The target was a head decoration protein from Alphaproteobacteria, possibly a single domain of it: MTALTADRNTPRMIGDDRSGPMAAGVTIFAGAIVMRAVTGHLTKGQTALGLIGVGRAEEQKVNAGAAGAVDVKYRPGIYRFANSAVADLISAADIGGPAYAVDDQTVAKTSATNTRSIAGFVDGVDELGVWVRFDEALAKAYLT

The starting binder was a nanobody (VHH): EVQLVESGGGLVQAGGSLRLSCVASGITSGLNYMAWYRQPPGNERDWVATIINDDIVYADSVKGRFTVSRDNAKNTLYLQMNSLEPEDTATYYCWDFLRDIWGQGTLVTVSS

Computed backbone of the complex, before any changes:
């Protein structure tokens, strides 16, 4: 391949829906935190290592087969999820810092001594929960 | 409440057979959307077989050696495992994926 010698009609992606292969034996409910494992397969928000949040699930999907047997649709962005309590309560002081997945709808302030994975980053906090910004590239950079 | 309980695991020598049971309680409509998975020690959960109504699909690694059957009168799903290999060592789980309910698992150890 050589550098261009003429204009290029470079395609752009339209819309924010994304799709990817699911981990084996997983149910992802619409509206859930979706996370990518080190294998590249998508799973639900949960207390586990080796995951990074990628977005909100845009459909319910069940993979009752091998890893990658079905895909699930998700959407990056900023979405509100449930807060944790007591030591893990996310407050306004935590804005800009990581939000850790506890389950498929709940985030926490801490990694609980390296038992949790980053769902995203705290964009805001209110009486109904935590606004989580999903940014997979930023999460990877944060962990280096 | 629907609950699943696996049993029938144990220690078996290579080449041997075991039959696992998954007993469902609290169901009203049968075992129509079920799967068997296994988790080898220190490894991720592997797919074994999926049951949708009368259709059963097996993972390539167990095809011809494992057979799934049902006894609706007993609300029980079975996994017949023949020609067992050390690589079949795992905790075996049944999953009702319509209701998203997992059993607690039963350990199968295959010694050489």
């Amino acid at each position: 391949m050589t550098a261009l010698t003429a204009d290029r009609n470079t395609p752009r992606m339209i819309g924010d829906d994304r799709s990817g292969p699911m981990a084996a034996g997983v149910t992802i409910f619409a509206g859930a935190i979706v996370m990518r494992a080190v294998t590249g397969h998508l799973t639900k928000g949960q207390t586990a290592l080796g995951l990074i949040g990628v977005g909100r699930a845009e459909e319910q999907k069940v993979n009752a087969g091998a890893a990658g047997a079905v895909d699930v649709k998700y959407r990056p962005g900023i979405y509100r999820f449930a807060n944790s309590a007591v030591a893990d309560l996310i407050s306004a002081a935590d804005i800009g810092g990581p939000a850790y997945a506890v389950d498929d709808q709940t985030v926490a302030k801490t990694s609980a001594t390296n038992t949790r994975s980053i769902a995203g980053f705290v964009d805001g906090v209110d009486e109904l929960g935590v606004w989580v910004r999903f940014d997979e590239a930023l999460a990877k950079a944060y962990l280096t | 409440e629907v609950q699943l309980v696996e049993s029938g695991g144990g220690l078996v020598q290579a080449g041997g057979s075991l039959r696992l049971s998954c007993v469902a309680s609290g169901i009203t409509s049968g075992l129509n959307y079920m799967a068997w998975y296994r988790q080898p020690p220190g490894n991720e959960r592997d797919w074994v077989a999926t049951i949708i109504n009368d259709d059963i699909v097996y993972a390539d690694s167990v095809k011809g050696r494992f057979t799934v059957s049902r006894d609706n009168a007993k609300n029980t799903l079975y996994l017949q495992m023949n020609s067992l290999e050390p690589e079949d060592t795992a905790t075996y789980y049944c999953w009702d994926f319509l209701r998203d309910i997992w059993g607690q698992g039963t350990l199968v150890t295959v010694s050489s």

The site comprised the target's strand residues Gly25, Val26, Thr27, Lys44, Val62 and Asn63 and its loop residues Ala24, Phe29, Ala64, Gly65 and Ala66. Residues are numbered sequentially along each chain, not by an antibody scheme. All structures and effects on binding came from a predictive model, and none was measured. Each trial was made from, and compared with, the best design so far, termed the parent sequence.

## Trial 1: F97S+D100N

In the binder's CDR3, Phe97 rested against target Val62 and Ala64, while Asp100 only grazed target Thr27 and Phe29. The F97S+D100N variant scored far below the parent sequence. It could not be placed reliably on the target, and the effects of the two edits could not be separated.

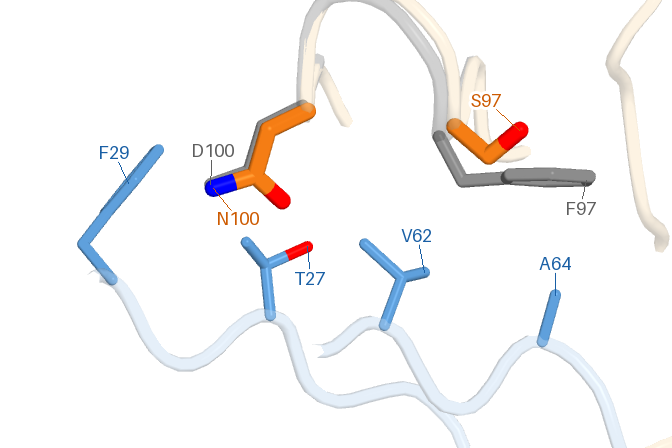
F97S+D100N is overlaid on the parent pose, with old side chains gray, new ones orange, and target Thr27, Phe29, Val62 and Ala64 blue. In every panel, a dashed line is a polar contact in that particular model; the discussion ignores those that don't recur across predictions.

## Trial 2: W95Q+F97W

W95Q+F97W enlarged Phe97 and replaced CDR3 Trp95, which lay across target Gly25, Val26, Asn63 and Ala64. The predicted effect was strongly negative, with no dependable binding mode. A tryptophan two positions along apparently could not stand in for the original.

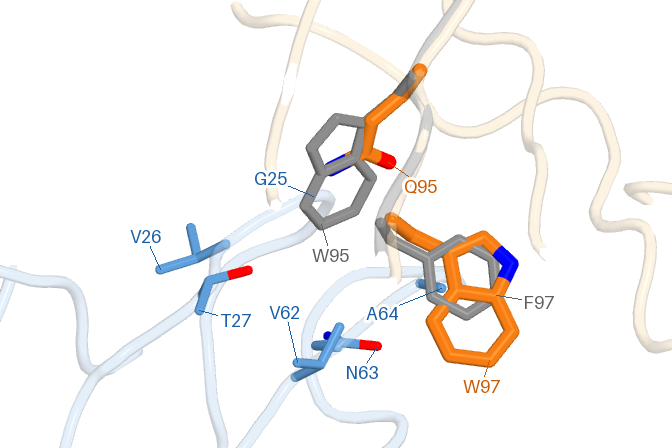
W95Q+F97W is overlaid on the parent pose beside target Gly25, Val62 and Ala64.

## Trial 3: W95D+F97L

The same binder pair, both touching target Ala64, became aspartate and leucine. This was predicted to be highly deleterious, and the complex was uncertain. Burying a carboxylate against uncharged residues may have been costly, although the leucine could also have contributed.

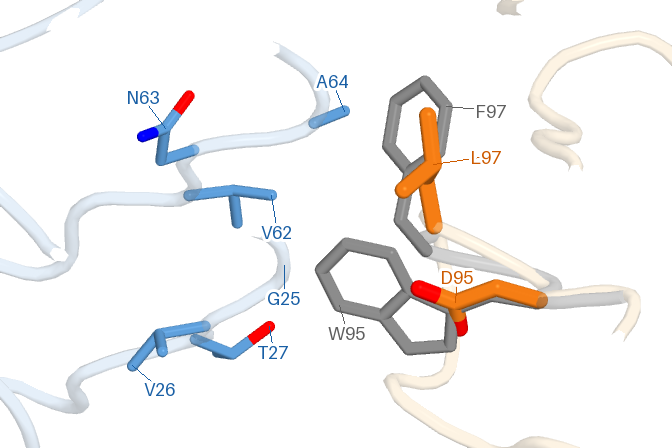
W95D+F97L is shown on the parent pose with target Val26, Val62 and Ala64.

## Trial 4: W95G+F97Y

W95G+F97Y removed the side chain covering target Gly25 and Val26 and added a hydroxyl to the ring beside target Val62. The variant scored far below the parent sequence and had no reliable placement. Glycine would presumably leave a cavity, but neither edit was isolated.

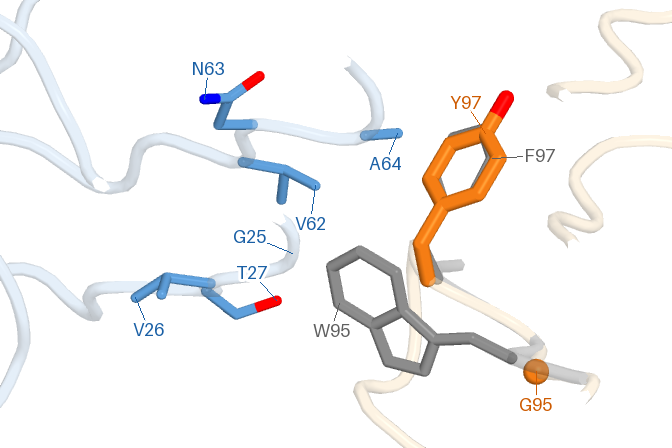
W95G+F97Y appears on the parent pose near target Gly25, Val26 and Val62.

## Trial 5: W95F+F97I

Of the two binder rings meeting target Ala64, Trp95 became a smaller aromatic and Phe97 a branched aliphatic residue. A large negative effect was predicted, and the binding geometry was unresolved. Keeping both positions hydrophobic was evidently insufficient.

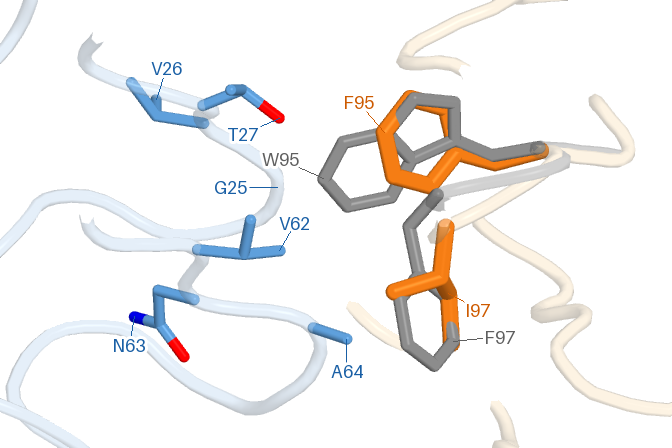
W95F+F97I is laid onto the parent pose by target Val62, Asn63 and Ala64.

## Trial 6: W95I

W95I changed only the tryptophan spanning target Gly25, Val26, Asn63 and Ala64. It scored far below the parent sequence, and no trustworthy complex emerged. A flat indole can lie close to the backbone exposed at glycine and alanine, an area that isoleucine probably could not cover.

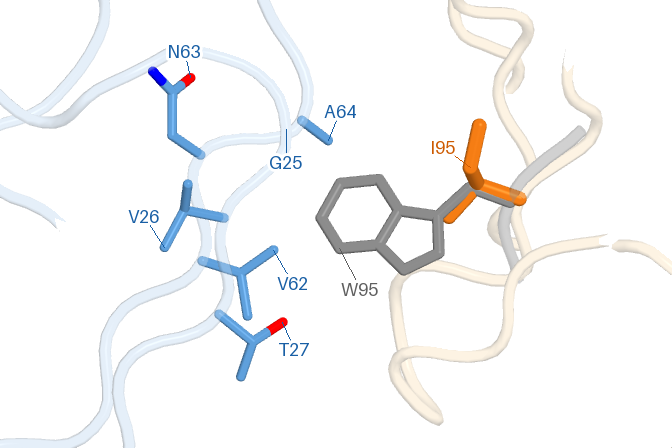
W95I is shown on the parent pose with target Gly25, Val26, Asn63 and Ala64.

## Trial 7: T50V

Thr50 in the binder's CDR2 formed a hydrogen bond to the backbone of target Ala64. T50V was predicted to be strongly deleterious, leaving the binder's position in doubt. Valine has nearly the shape of threonine but no hydroxyl, so loss of that bond was the likely cause.

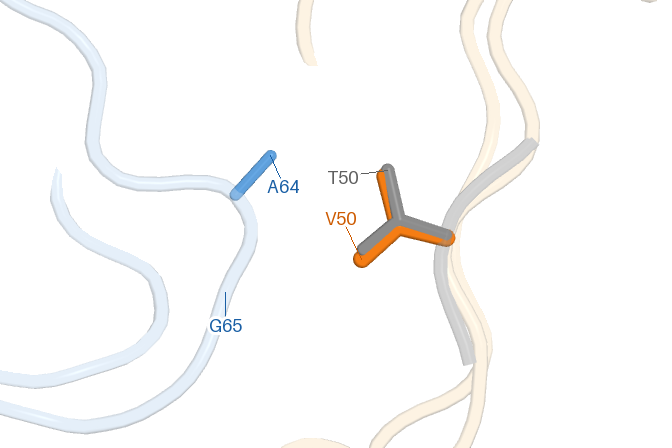
T50V appears on the parent pose beside target Ala64 and Gly65.

## Trial 8: F97G

F97G deleted the binder ring that contacted target Val62 and Ala64. The predicted effect was strongly negative. The binder shifted, and the Gly97 backbone formed a hydrogen bond to target Thr27. That bond may have been outweighed by lost packing combined with a more flexible CDR3.

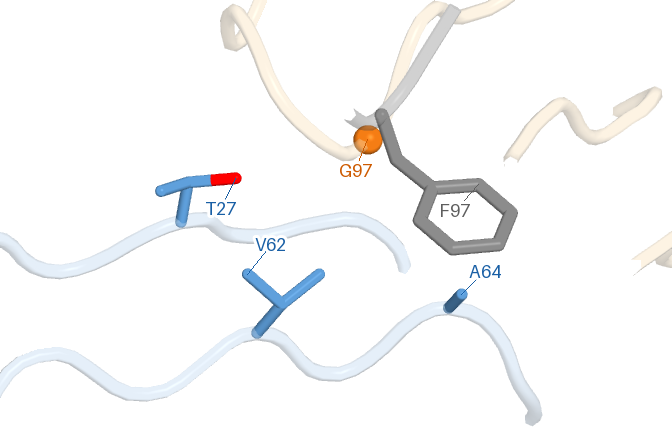
F97G is shown with target Thr27, Val62 and Ala64.

## Trial 9: F97H+D100N

F97H+D100N substituted a polar ring beside target Val62 and Ala64 and neutralized the aspartate near target Thr27 and Phe29. The pair scored far below the parent sequence, without a well-defined complex. It shared D100N with trial 1, but both trials also altered position 97, leaving the cause open.

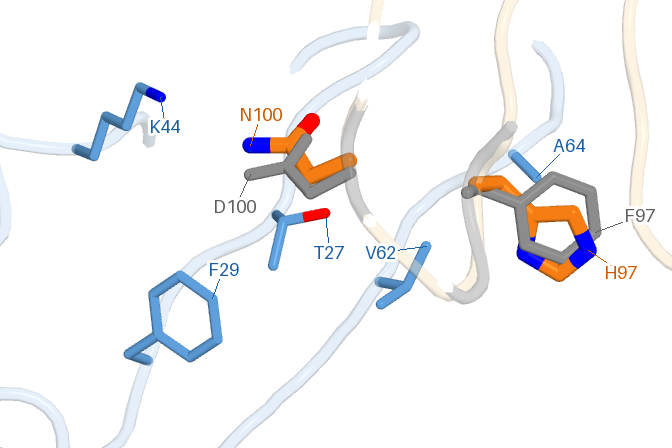
F97H+D100N is overlaid on the parent pose with target Thr27, Phe29, Lys44, Val62 and Ala64.

## Trial 10: F97L+D100T

Leucine replaced the binder phenylalanine lying against target Val62 and Ala64, and threonine replaced the aspartate brushing target Thr27 and Phe29. The combination was predicted to be highly deleterious. No reliable arrangement was found, so either altered packing or the lost charge could have been responsible.

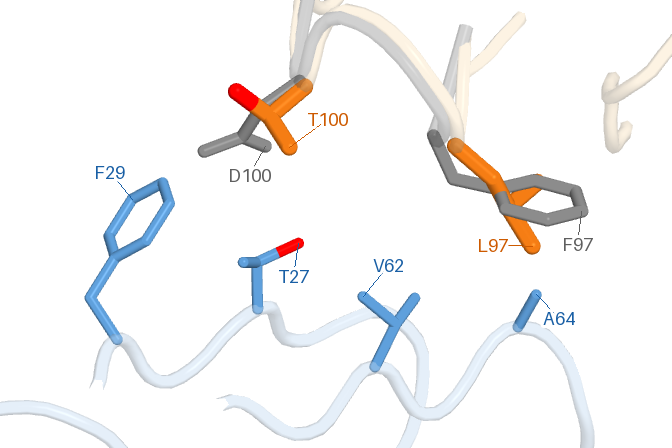
F97L+D100T appears on the parent pose near target Thr27, Phe29, Val62 and Ala64.

## Trial 11: A35L

Binder Ala35, in CDR1, made only marginal contact with target Ala64. A35L scored far below the parent sequence and could not be positioned with confidence. There was probably too little room for leucine where this target loop approached the binder.

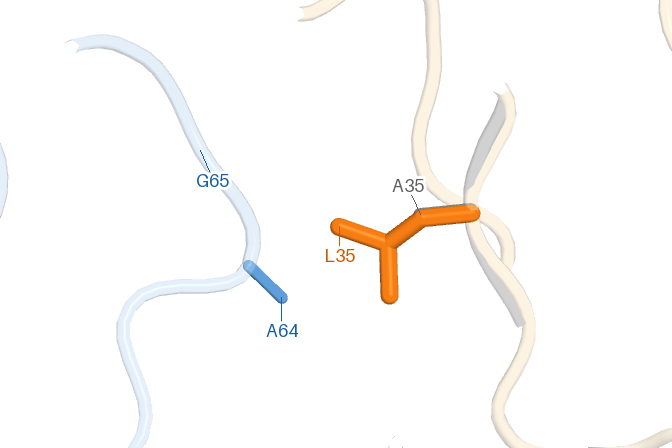
A35L is laid onto the parent pose beside target Ala64 and Gly65.

## Trial 12: D55S

Asp55 in the binder's CDR2 had no persistent contact with the target. D55S was predicted to be about neutral. Serine likewise engaged nothing consistently, which may explain the tolerance, and the starting design remained the parent sequence.

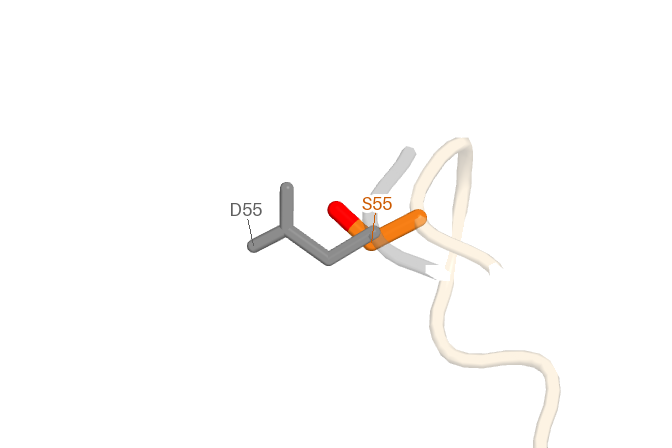
D55S is shown, with no target residue near enough to draw.

## Trial 13: N32D+L98R

Neither Asn32 in CDR1 nor Leu98 in CDR3 touched the target consistently. N32D+L98R scored above the parent sequence and was carried forward. The new charged residues made no lasting target contacts either, so the contacts did not explain the gain, and neither edit could be credited alone.

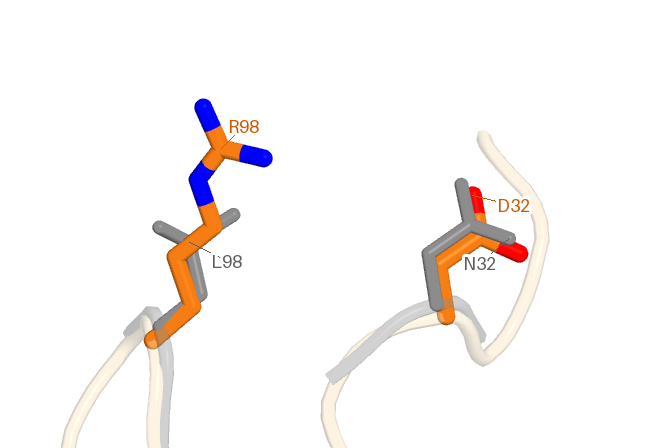
N32D+L98R is shown, with no target residue in drawing range.

## Trial 14: W95Y

W95Y exchanged the binder indole over target Gly25, Val26, Asn63 and Ala64 for a phenol. The predicted effect was strongly negative, and the binding mode became uncertain. Together with the earlier replacements, this suggested that the site needed the breadth and shape of tryptophan, beyond aromatic character alone.

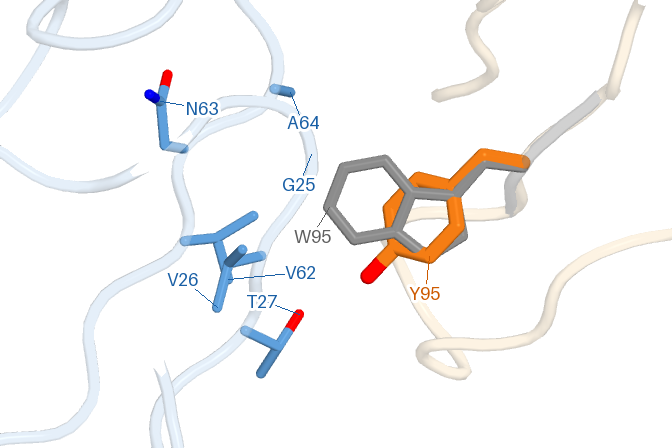
W95Y is overlaid on the parent pose with target Gly25, Val26, Asn63 and Ala64.

## Trial 15: F97P

F97P put proline in place of the CDR3 ring resting on target Val62 and Ala64. It was predicted to be beneficial and joined the parent sequence. The Pro97 backbone formed a hydrogen bond to target Thr27, while binder Tyr33 gained packing against target Ala64 and binder Asp100 against target Phe29. Glycine had also bonded to Thr27 yet fared poorly, so proline's advantage may have come from holding CDR3 in a suitable shape.

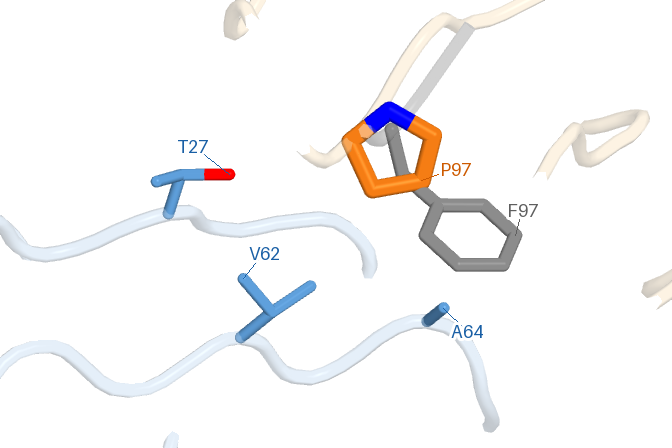
F97P is shown beside target Thr27, Val62 and Ala64.

## Trial 16: D100N

Binder Asp100 now lay against target Thr27 and Phe29 and formed a salt bridge with target Lys44. D100N alone scored far below the parent sequence. Asn100 kept the packing, and binder Pro97 gained contact with target Ala64, but the salt bridge disappeared. Because the two side chains are similar in size, the result pointed to the negative charge.

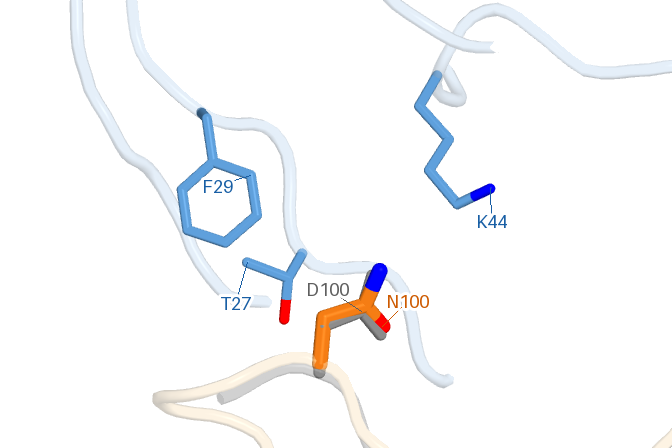
D100N is shown with target Thr27, Phe29 and Lys44.

## Trial 17: Y33V+D100E

Y33V+D100E shrank the CDR1 tyrosine touching target Ala64 and lengthened the acidic side chain paired with target Lys44. The edits were predicted to be strongly deleterious, and no dependable complex was obtained. The charge was preserved, so lost tyrosine packing, a poorly fitting glutamate or both may have been responsible.

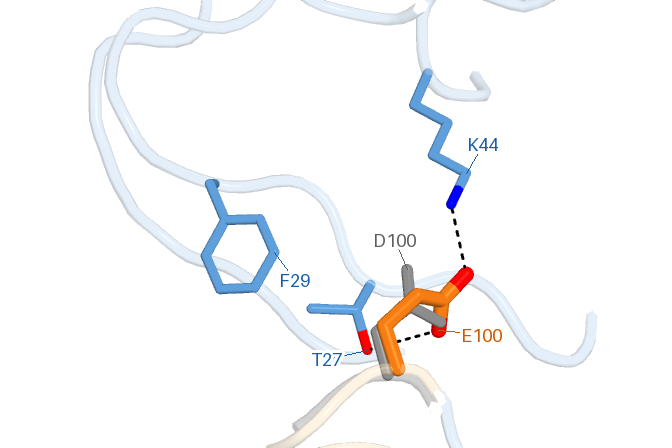
The D100E edit is shown near target Thr27, Phe29 and Lys44.

## Trial 18: V57K+R99K

Val57 in CDR2 and Arg99 in CDR3, both without stable target contacts, became lysines. The predicted effect was positive, and both edits were retained. Neither lysine engaged the target steadily, leaving the improvement unexplained and their separate contributions unknown.

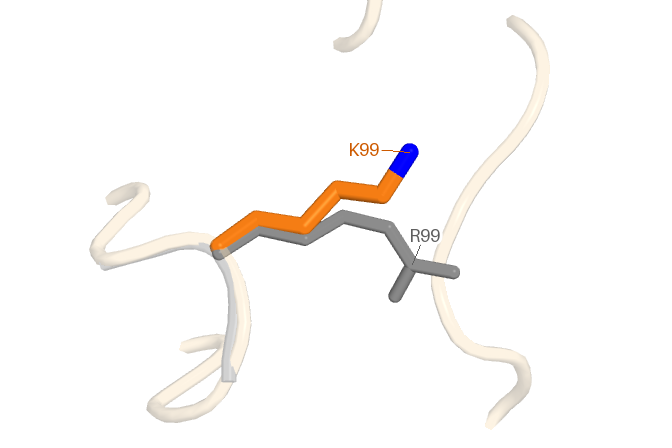
The R99K edit is shown, with no target residue close enough to include.

## Final design and site preferences

The best design carried N32D+V57K+F97P+L98R+R99K, scored far above the start and had a confidently predicted interface: EVQLVESGGGLVQAGGSLRLSCVASGITSGLDYMAWYRQPPGNERDWVATIINDDIKYADSVKGRFTVSRDNAKNTLYLQMNSLEPEDTATYYCWDPRKDIWGQGTLVTVSS

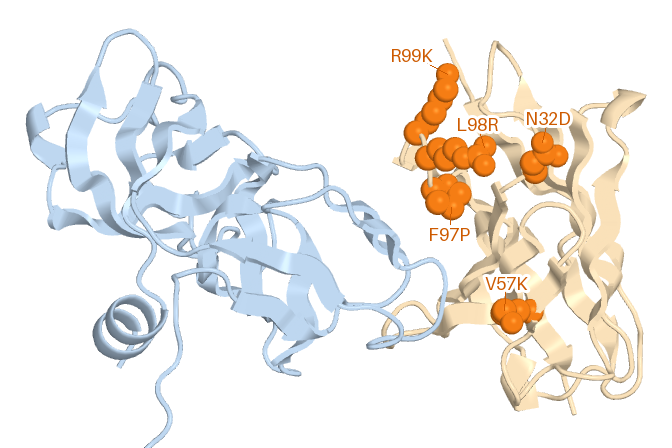
The final complex is shown with the target pale blue, the binder pale orange and side chains differing from the start as orange spheres.

The predictions favored a broad tryptophan at binder position 95, covering target Gly25, Val26 and Val62 through Ala64. They also favored a hydroxyl-bearing threonine at 50 for the backbone of target Ala64, a small residue at 35, proline at 97 with its backbone bonded to target Thr27, and aspartate at 100 opposite target Lys44.

The binder's framework supplied further contacts that no trial tested. Tyr37 formed hydrogen bonds to the backbone of target Gly25 and Gly65, Trp47 bonded to that of target Ala64, and Trp102 rested on target Gly25. Binder Tyr33 also touched target Ala64 but was never edited alone.

Overall, the model favored aromatic surfaces and hydrogen-bonding groups against the target's small residues and exposed backbone. The binder changes it disfavored were replacing Trp95, removing the hydroxyl at 50, adding bulk at 35, placing glycine at 97 and neutralizing Asp100.